The target was the UreE urease accessory N-terminal domain-containing protein from Acidianus.

Target sequence: MKLIKKVGNEKELGTNNVTIVYADRQCFERLRCKIITEDGKEIIVNLRGISLNDGDIFETDEGKLVLIKRKPEEVIAFSLNDLSEAFKLGFELGNMHMRVMLRNNEVIIPTDMGKELLLEKLKEYKPYTKKEVFIPNLEPTVVMINF

Starting minibinder sequence: GEIVVAVIKINDDEYDPYIDVYVYVFDEDGNFLYARPFYLDRDLERDKLERILKYYKPNYIYIE

Modelled complex:
Amino acid sequence: MKLIKKVGNEKELGTNNVTIVYADRQCFERLRCKIITEDGKEIIVNLRGISLNDGDIFETDEGKLVLIKRKPEEVIAFSLNDLSEAFKLGFELGNMHMRVMLRNNEVIIPTDMGKELLLEKLKEYKPYTKKEVFIPNLEPTVVMINF
Amino acid sequence: GEIVVAVIKINDDEYDPYIDVYVYVFDEDGNFLYARPFYLDRDLERDKLERILKYYKPNYIYIE
Repeated sequence: MKLIKKVGNEKELGTNNVTIVYADRQCFERLRCKIITEDGKEIIVNLRGISLNDGDIFETDEGKLVLIKRKPEEVIAFSLNDLSEAFKLGFELGNMHMRVMLRNNEVIIPTDMGKELLLEKLKEYKPYTKKEVFIPNLEPTVVMINF
Repeated sequence: GEIVVAVIKINDDEYDPYIDVYVYVFDEDGNFLYARPFYLDRDLERDKLERILKYYKPNYIYIE
């Protein structure tokens, strides 16, 4: 079935009679992807001029309501225990043009370009891995010419 | 100069048509500097793929 119309977000609407599906972060970035529901059905996402955010509820071409959630992914995390070390880490990540999720006492980065490469480069900052919903809230300050 | 590697993953599915481009940049000694992922629509954003490759001018291109 295909998504056709955004009807709201779970923060604003009741979630009775919705099917919850989990989509990869790349789906939220491309807005064209295929999501497999828990019961094995296919949800076709092909959105033009329509945003897709975590918790959005869409009507499908079959008249059903689908609640789309971000899927947790493997991330690299760093504990923020010391101001000087946190600053040094931030400077390093900035030089690497990393997208970052700063949350609680953790700095979190994605692994999709290469987990082992990142772990080795940043090993002095004592990285650890975990599953997390990655929503960046710090972006590189250098604007590259986009394509 | 810098060594630039592009890794391109193309998905041939009609309902999930993507091109993922990973650009890796190393210094002349082979030390990793940074990487950039690009998540493109295979059918609608082919011109963006061309522009990414023209901008970074990778020394090596790998297609999966």

All structures and mutational effects described here came from computation, and none was measured experimentally.

## Mutant 1: positions 22 and 32

Mutating the binder's tyrosine 22 to lysine and phenylalanine 32 to aspartate was predicted to be highly deleterious. In the starting design, which remained the parent, Tyr22 lay against target Met113, and Phe32 against target Leu117 and Lys121. The mutant could not be placed reliably on the target. Charged groups probably suited this largely nonpolar surface poorly, although the two effects could not be separated.

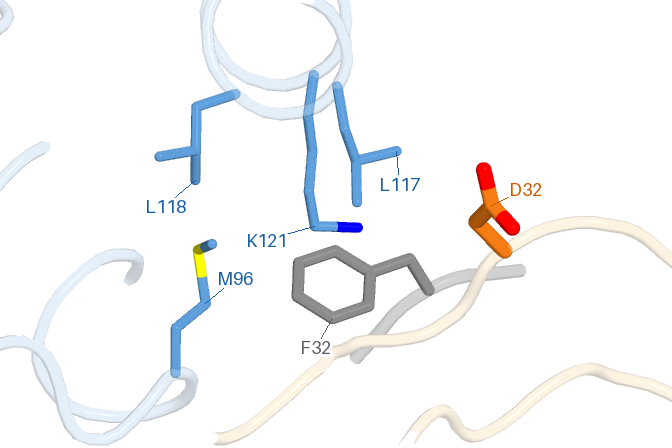
Phenylalanine 32 to aspartate near target Met96, Leu117, Leu118 and Lys121, with the old side chain gray, the new one orange and target residues blue. These views use one predicted model apiece and draw its polar contacts as dashes; the text goes by what most predictions agree on, which may be fewer bonds.

## Mutant 2: positions 10 and 37

Changing isoleucine 10 to tyrosine and proline 37 to arginine was predicted to be neutral, and the parent was retained. Position 10 had no stable target contact in either form. Pro37 had rested on target Met113, whereas Arg37 reached target Gln26 and formed a salt bridge with target Asp112. That gain may have been offset by repulsion from target Arg25 and by the release of target Arg30 from the binder's Tyr18 and Asp20.

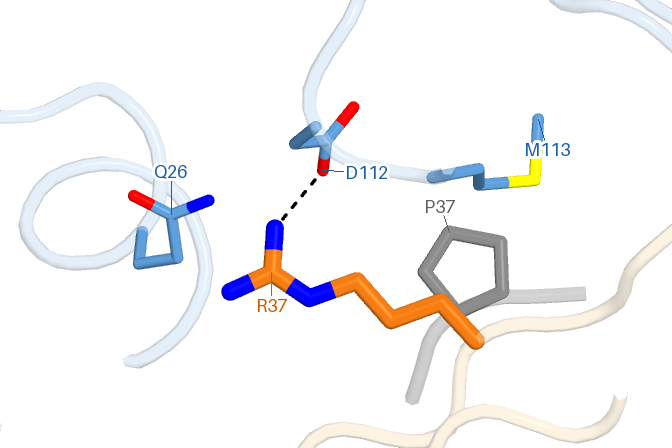
Proline 37 to arginine, with target Gln26, Asp112 and Met113.

## Mutant 3: positions 40 and 48

Leucine 40 to glycine, combined with lysine 48 to arginine, was predicted to weaken binding greatly, and the pair was discarded. In the parent, Leu40 only grazed target Arg30, while Lys48 lay against target Phe147. No dependable model of the mutant complex emerged. Because glycine makes a backbone flexible and generally favors strands poorly, it may have destabilized the binder's third strand.

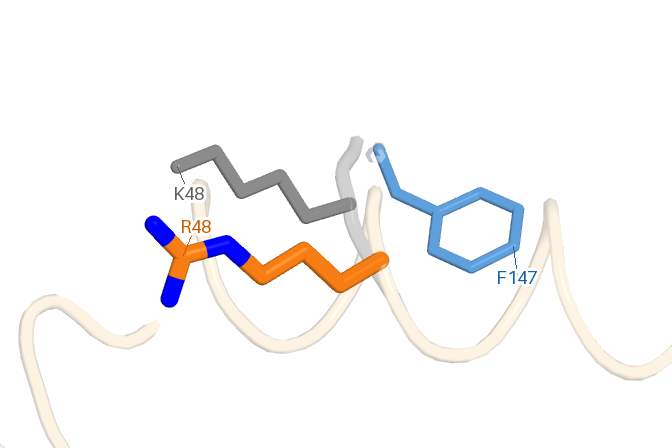
Lysine 48 to arginine, superimposed on the parent complex beside target Phe147.

## Mutant 4: position 41

The single mutation of aspartate 41 to tyrosine was predicted to be harmful and was not kept. Asp41 had formed a salt bridge with target Arg32. Tyr41 instead leaned on target Arg30 and hydrogen-bonded to the backbone of target Glu29. These contacts apparently did not repay the loss of a negative charge beside an arginine-rich target loop.

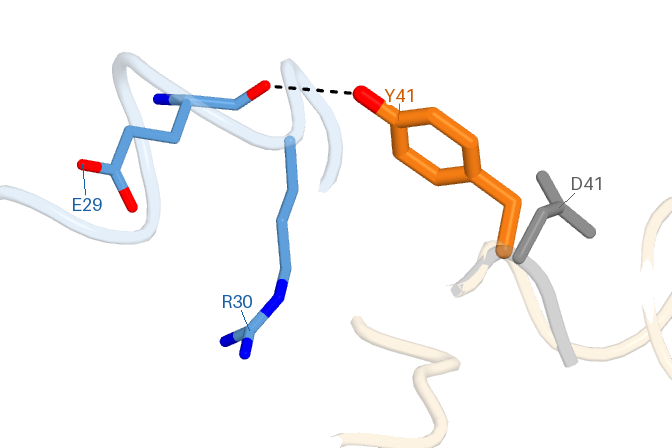
Aspartate 41 to tyrosine near target Glu29 and Arg30, with the parent superimposed on the mutant complex.

## Mutant 5: positions 36 and 55

Together, arginine 36 to glutamine and tyrosine 55 to lysine were predicted to be harmless, but offered no advantage and were not adopted. Gln36 still touched target His97, without the hydrogen bond made by arginine. Lys55 lacked the tyrosine's contact with target Phe147, which also parted from the binder's Lys48, Arg51 and Tyr56. The contacts did not explain why these losses were tolerated.

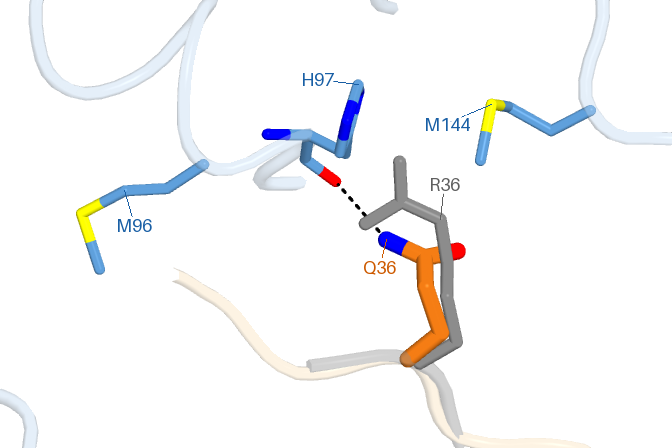
Arginine 36 to glutamine, with target Met96, His97 and Met144.

## Mutant 6: positions 15 and 37

A neutral effect was predicted for tyrosine 15 to phenylalanine with proline 37 to arginine, leaving the parent in place. Phe15 preserved the contact with target Ile44, suggesting that the hydroxyl was dispensable. Arg37 again paired with target Asp112 close to the positive charge of target Arg25. The binder's Tyr18 and Asp20 again lost target Arg30, which this time paired with binder Asp41. Arginine at 37 thus seemed to exchange interactions without a net gain.

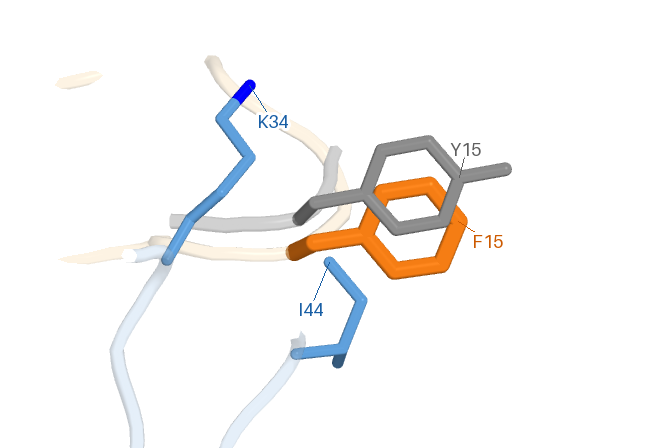
Tyrosine 15 to phenylalanine, with target Lys34 and Ile44.

## Mutant 7: positions 48 and 56

Mutating lysine 48 to serine and tyrosine 56 to phenylalanine was predicted to leave binding essentially unchanged, and neither was carried forward. Both original side chains had touched target Phe147. The short Ser48 made no lasting contact, and Phe56 merely brushed target Ile145. A new hydrogen bond between binder Tyr22 and target Asp112 may have compensated.

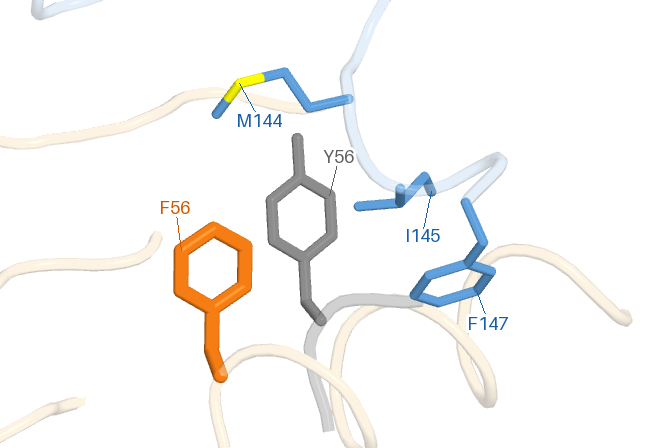
Tyrosine 56 to phenylalanine, with target Met144, Ile145 and Phe147.

## Mutant 8: position 52

Isoleucine 52 to phenylalanine was predicted to be deleterious and was rejected. Both side chains met target Phe147 from the binder's helix. Elsewhere, however, binder Asp41 lost its salt bridge to target Arg32, and binder Arg42 came near that same positive charge. The larger ring may have fitted poorly and disturbed the neighboring part of the interface.

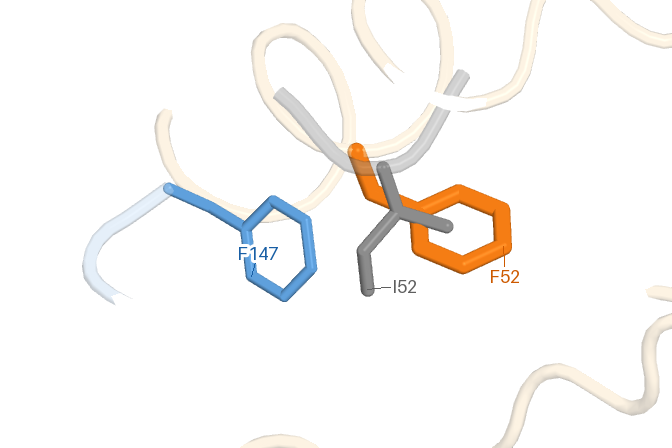
Isoleucine 52 to phenylalanine beside target Phe147, with the parent superimposed on the mutant complex.

## Mutant 9: positions 34 and 48

Changing tyrosine 34 to serine and lysine 48 to arginine was predicted to strengthen binding, and this mutant became the parent. Ser34, like the tyrosine, made only marginal contact with target Met96. Arg48 stayed against target Phe147 and added a hydrogen bond to its backbone, while binder Tyr22 gained one to target Asp112. The reach and hydrogen-bonding capacity of arginine offered a plausible explanation, though Ser34 may also have contributed. The result pointed to Gly40 as the likelier liability in mutant 3.

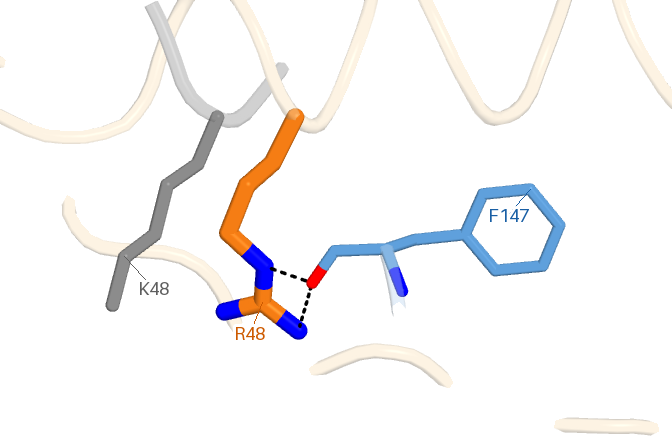
Lysine 48 to arginine, with target Phe147.

## Mutant 10: positions 40 and 43

Leucine 40 to phenylalanine with aspartate 43 to asparagine was predicted to be harmful relative to the new parent, which was retained. Phe40 lost the leucine's faint contact with target Arg30, and the uncharged Asn43 lost the salt bridge to target Arg32. Binder Asp13 also separated from target Lys34, although binder Asp16 gained a pairing with target Arg30. Removing an acid beside target Arg32 was a likely cost, as in mutant 4, but was not tested alone here.

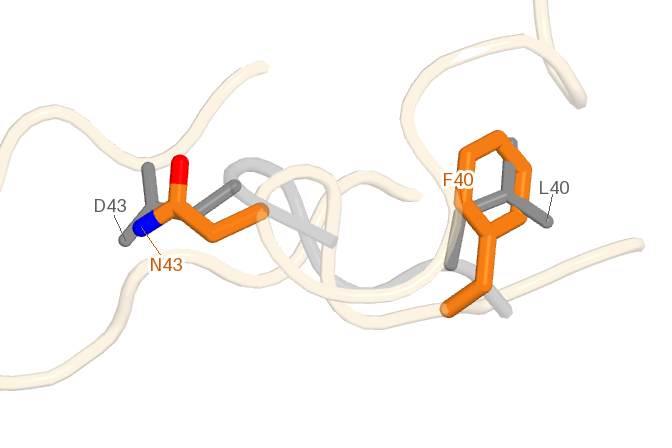
Leucine 40 to phenylalanine and aspartate 43 to asparagine, with the parent superimposed on the mutant and no target residue near enough to show.

## Mutant 11: position 37

Weaker binding was predicted for proline 37 to glutamate, so the proline stayed. Glu37 exchanged the contact with target Met113 for a salt bridge with target Arg99, but brought its negative charge close to target Asp112. The binder's Tyr22 and Tyr39 lost their hydrogen bonds to that aspartate, and binder Asp20 lost target Arg30. Since arginine had been tolerated here, charge repulsion seemed a better explanation than the removal of proline.

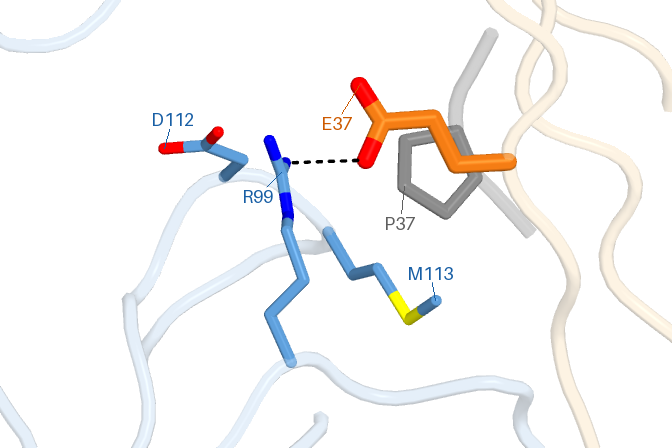
Proline 37 to glutamate, with target Arg99, Asp112 and Met113.

## Mutant 12: positions 22 and 32

The combination of tyrosine 22 to phenylalanine and phenylalanine 32 to glutamine was predicted to be severely harmful and was discarded. No trustworthy binding arrangement was obtained. Phe22 lacked the hydroxyl available for the parent's hydrogen bond to target Asp112, and Gln32 replaced the ring against target Leu117 and Lys121 with a polar amide. As in mutant 1, at least one of these aromatic residues appeared important.

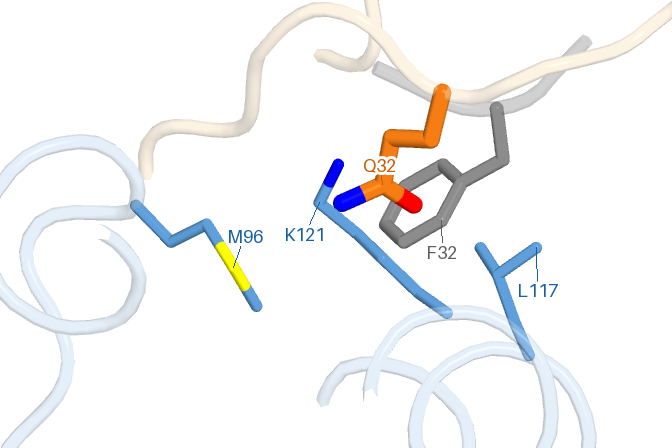
Phenylalanine 32 to glutamine, with target Met96, Leu117 and Lys121.

## Mutant 13: positions 15 and 17

Mutating tyrosine 15 to phenylalanine and proline 17 to aspartate was predicted to weaken binding, and the parent stood. Phe15 still met target Ile44 and gained a main-chain hydrogen bond with target Cys33. Asp17 formed a salt bridge with target Arg32, where the proline had rested. These apparently favorable contacts did not account for the outcome. Because Phe15 had been tolerated in mutant 6, losing the proline's restraint on the loop was a possible cause.

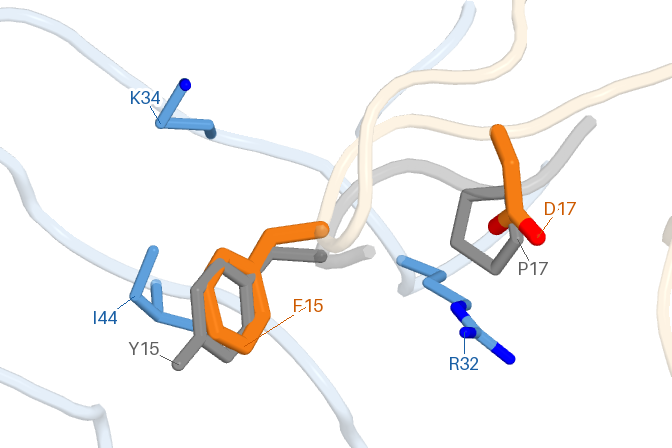
Tyrosine 15 to phenylalanine and proline 17 to aspartate, with target Arg32, Lys34 and Ile44.

## Mutant 14: positions 10 and 15

Isoleucine 10 to valine with tyrosine 15 to aspartate was predicted to be beneficial, and both passed into the next parent. Position 10 still made no stable target contact. Asp15 remained against target Ile44, despite approaching the like charge of target Glu42. Binder Asp16 now touched target Lys34, and binder Asp41 and Leu44 met target Leu31, although the hydrogen bond from binder Tyr22 to target Asp112 disappeared. The benefit may have come indirectly from closer seating on the target, and could not be assigned to either mutation.

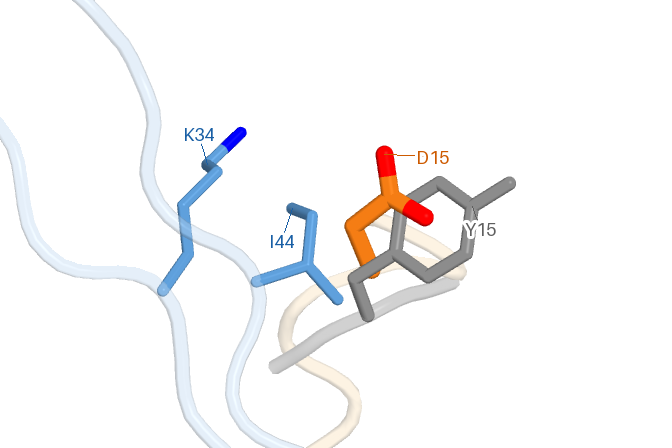
Tyrosine 15 to aspartate, with target Lys34 and Ile44.

## Mutant 15: position 45

Shortening glutamate 45 to aspartate was predicted to be neutral, and the glutamate was kept. Asp45 no longer reached target Leu31, and the binder's Asp41 and Leu44 lost that residue too. Packing around target Leu31 therefore seemed to contribute little, making it an unlikely sole explanation for the preceding gain.

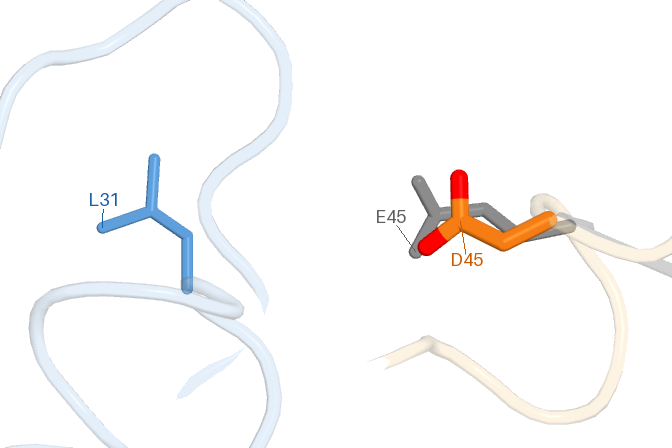
Glutamate 45 to aspartate, with target Leu31.

## Mutant 16: position 11

Asparagine 11 to serine was predicted to be strongly deleterious and was not retained. Neither residue made a persistent target contact, yet the binder shifted. Its Asp13 lost the salt bridge to target Lys34, and its Asp15 left target Ile44 and formed a backbone hydrogen bond to target Arg32. Asn11, in the first strand, may have supported the shape of the following loop, but direct contacts gave no explanation.

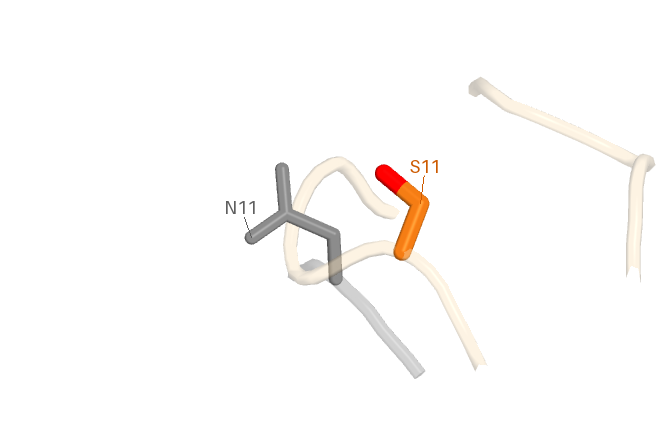
Asparagine 11 to serine, with no target residue near enough to show.

## Mutant 17: positions 41 and 51

Changing aspartate 41 to glutamate and arginine 51 to methionine was predicted to weaken binding sharply, so the parent was unchanged. Asp41 had touched target Leu31 and paired with target Arg32, while Arg51 had lain against target Phe147. The mutant complex was too uncertain to interpret. A longer acid may have spoiled the salt-bridge geometry, or methionine may have substituted poorly for the charged helix residue.

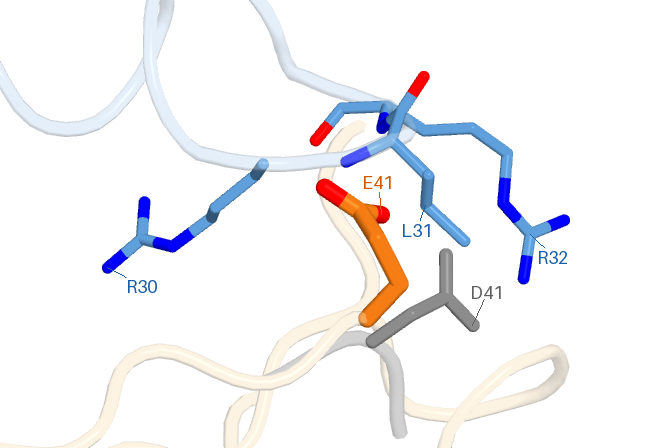
Aspartate 41 to glutamate, superimposed on the parent complex near target Arg30, Leu31 and Arg32.

## Mutant 18: position 52

The mutation of isoleucine 52 to leucine was predicted to be helpful and was carried forward. Leu52 maintained the contact with target Phe147. Binder Tyr22 regained its hydrogen bond to target Asp112 and binder Leu44 met target Arg32, while binder Phe32 lost contact with target Met96. Leucine generally suits a helix better than the beta-branched isoleucine and is smaller than phenylalanine, which could explain the order of all three residues here.

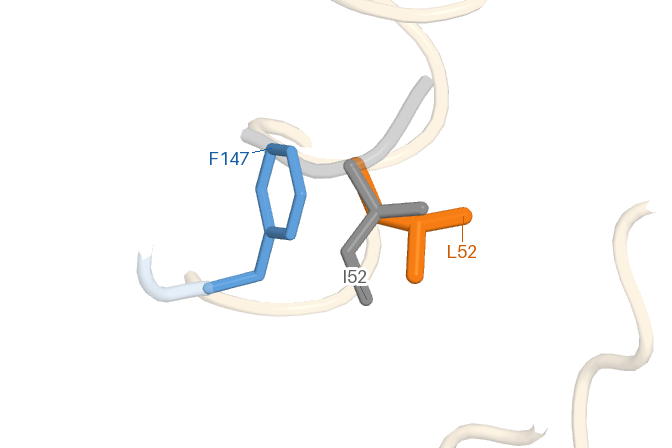
Isoleucine 52 to leucine, with target Phe147.

## The resulting design and the target's preferences

Mutant 18 was the best design overall and was predicted to bind much more strongly than the starting minibinder. It carried isoleucine 10 to valine, tyrosine 15 to aspartate, tyrosine 34 to serine, lysine 48 to arginine and isoleucine 52 to leucine.

Final sequence: GEIVVAVIKVNDDEDDPYIDVYVYVFDEDGNFLSARPFYLDRDLERDRLERLLKYYKPNYIYIE

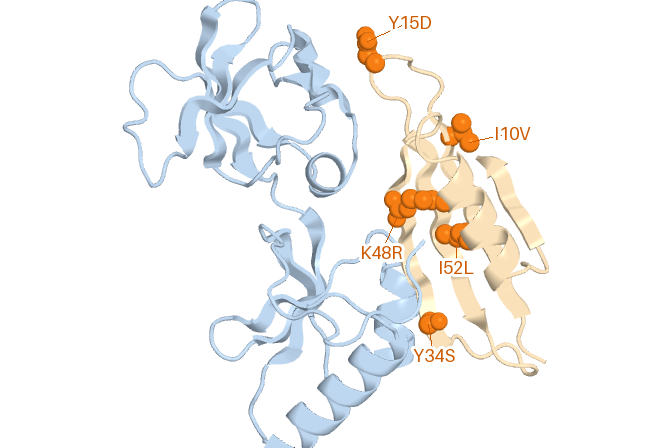
The final complex, with the target pale blue, the binder pale orange and the side chains that differ from the start as orange spheres.

The predictions favored a binder that matched three target surfaces. The basic stretch called for acids, with binder Asp20 facing target Arg30, binder Asp41 and Asp43 facing target Arg32, and binder Asp13 facing target Lys34. The patch around target Met113 and Leu117 suited the binder's aromatic Tyr22, Tyr24 and Phe32, with Tyr22 and Tyr39 hydrogen-bonding to target Asp112. Target Phe147 was surrounded by the binder's Phe38, Arg48, Arg51, Leu52, Tyr55 and Tyr56. There, leucine was preferred at 52 and arginine at 48 accompanied a gain, whereas positions 55 and 56 tolerated substitution.

The predictions argued against tyrosine at binder position 41, glutamate at 37 and phenylalanine at 52, and against replacing Tyr22 and Phe32 together. They also favored preserving residues that may shape the binder, notably Asn11 and, on the weaker evidence of paired mutations, Pro17 and Leu40. An added salt bridge was not enough to improve predicted binding, particularly when it brought like charges together or displaced existing interactions.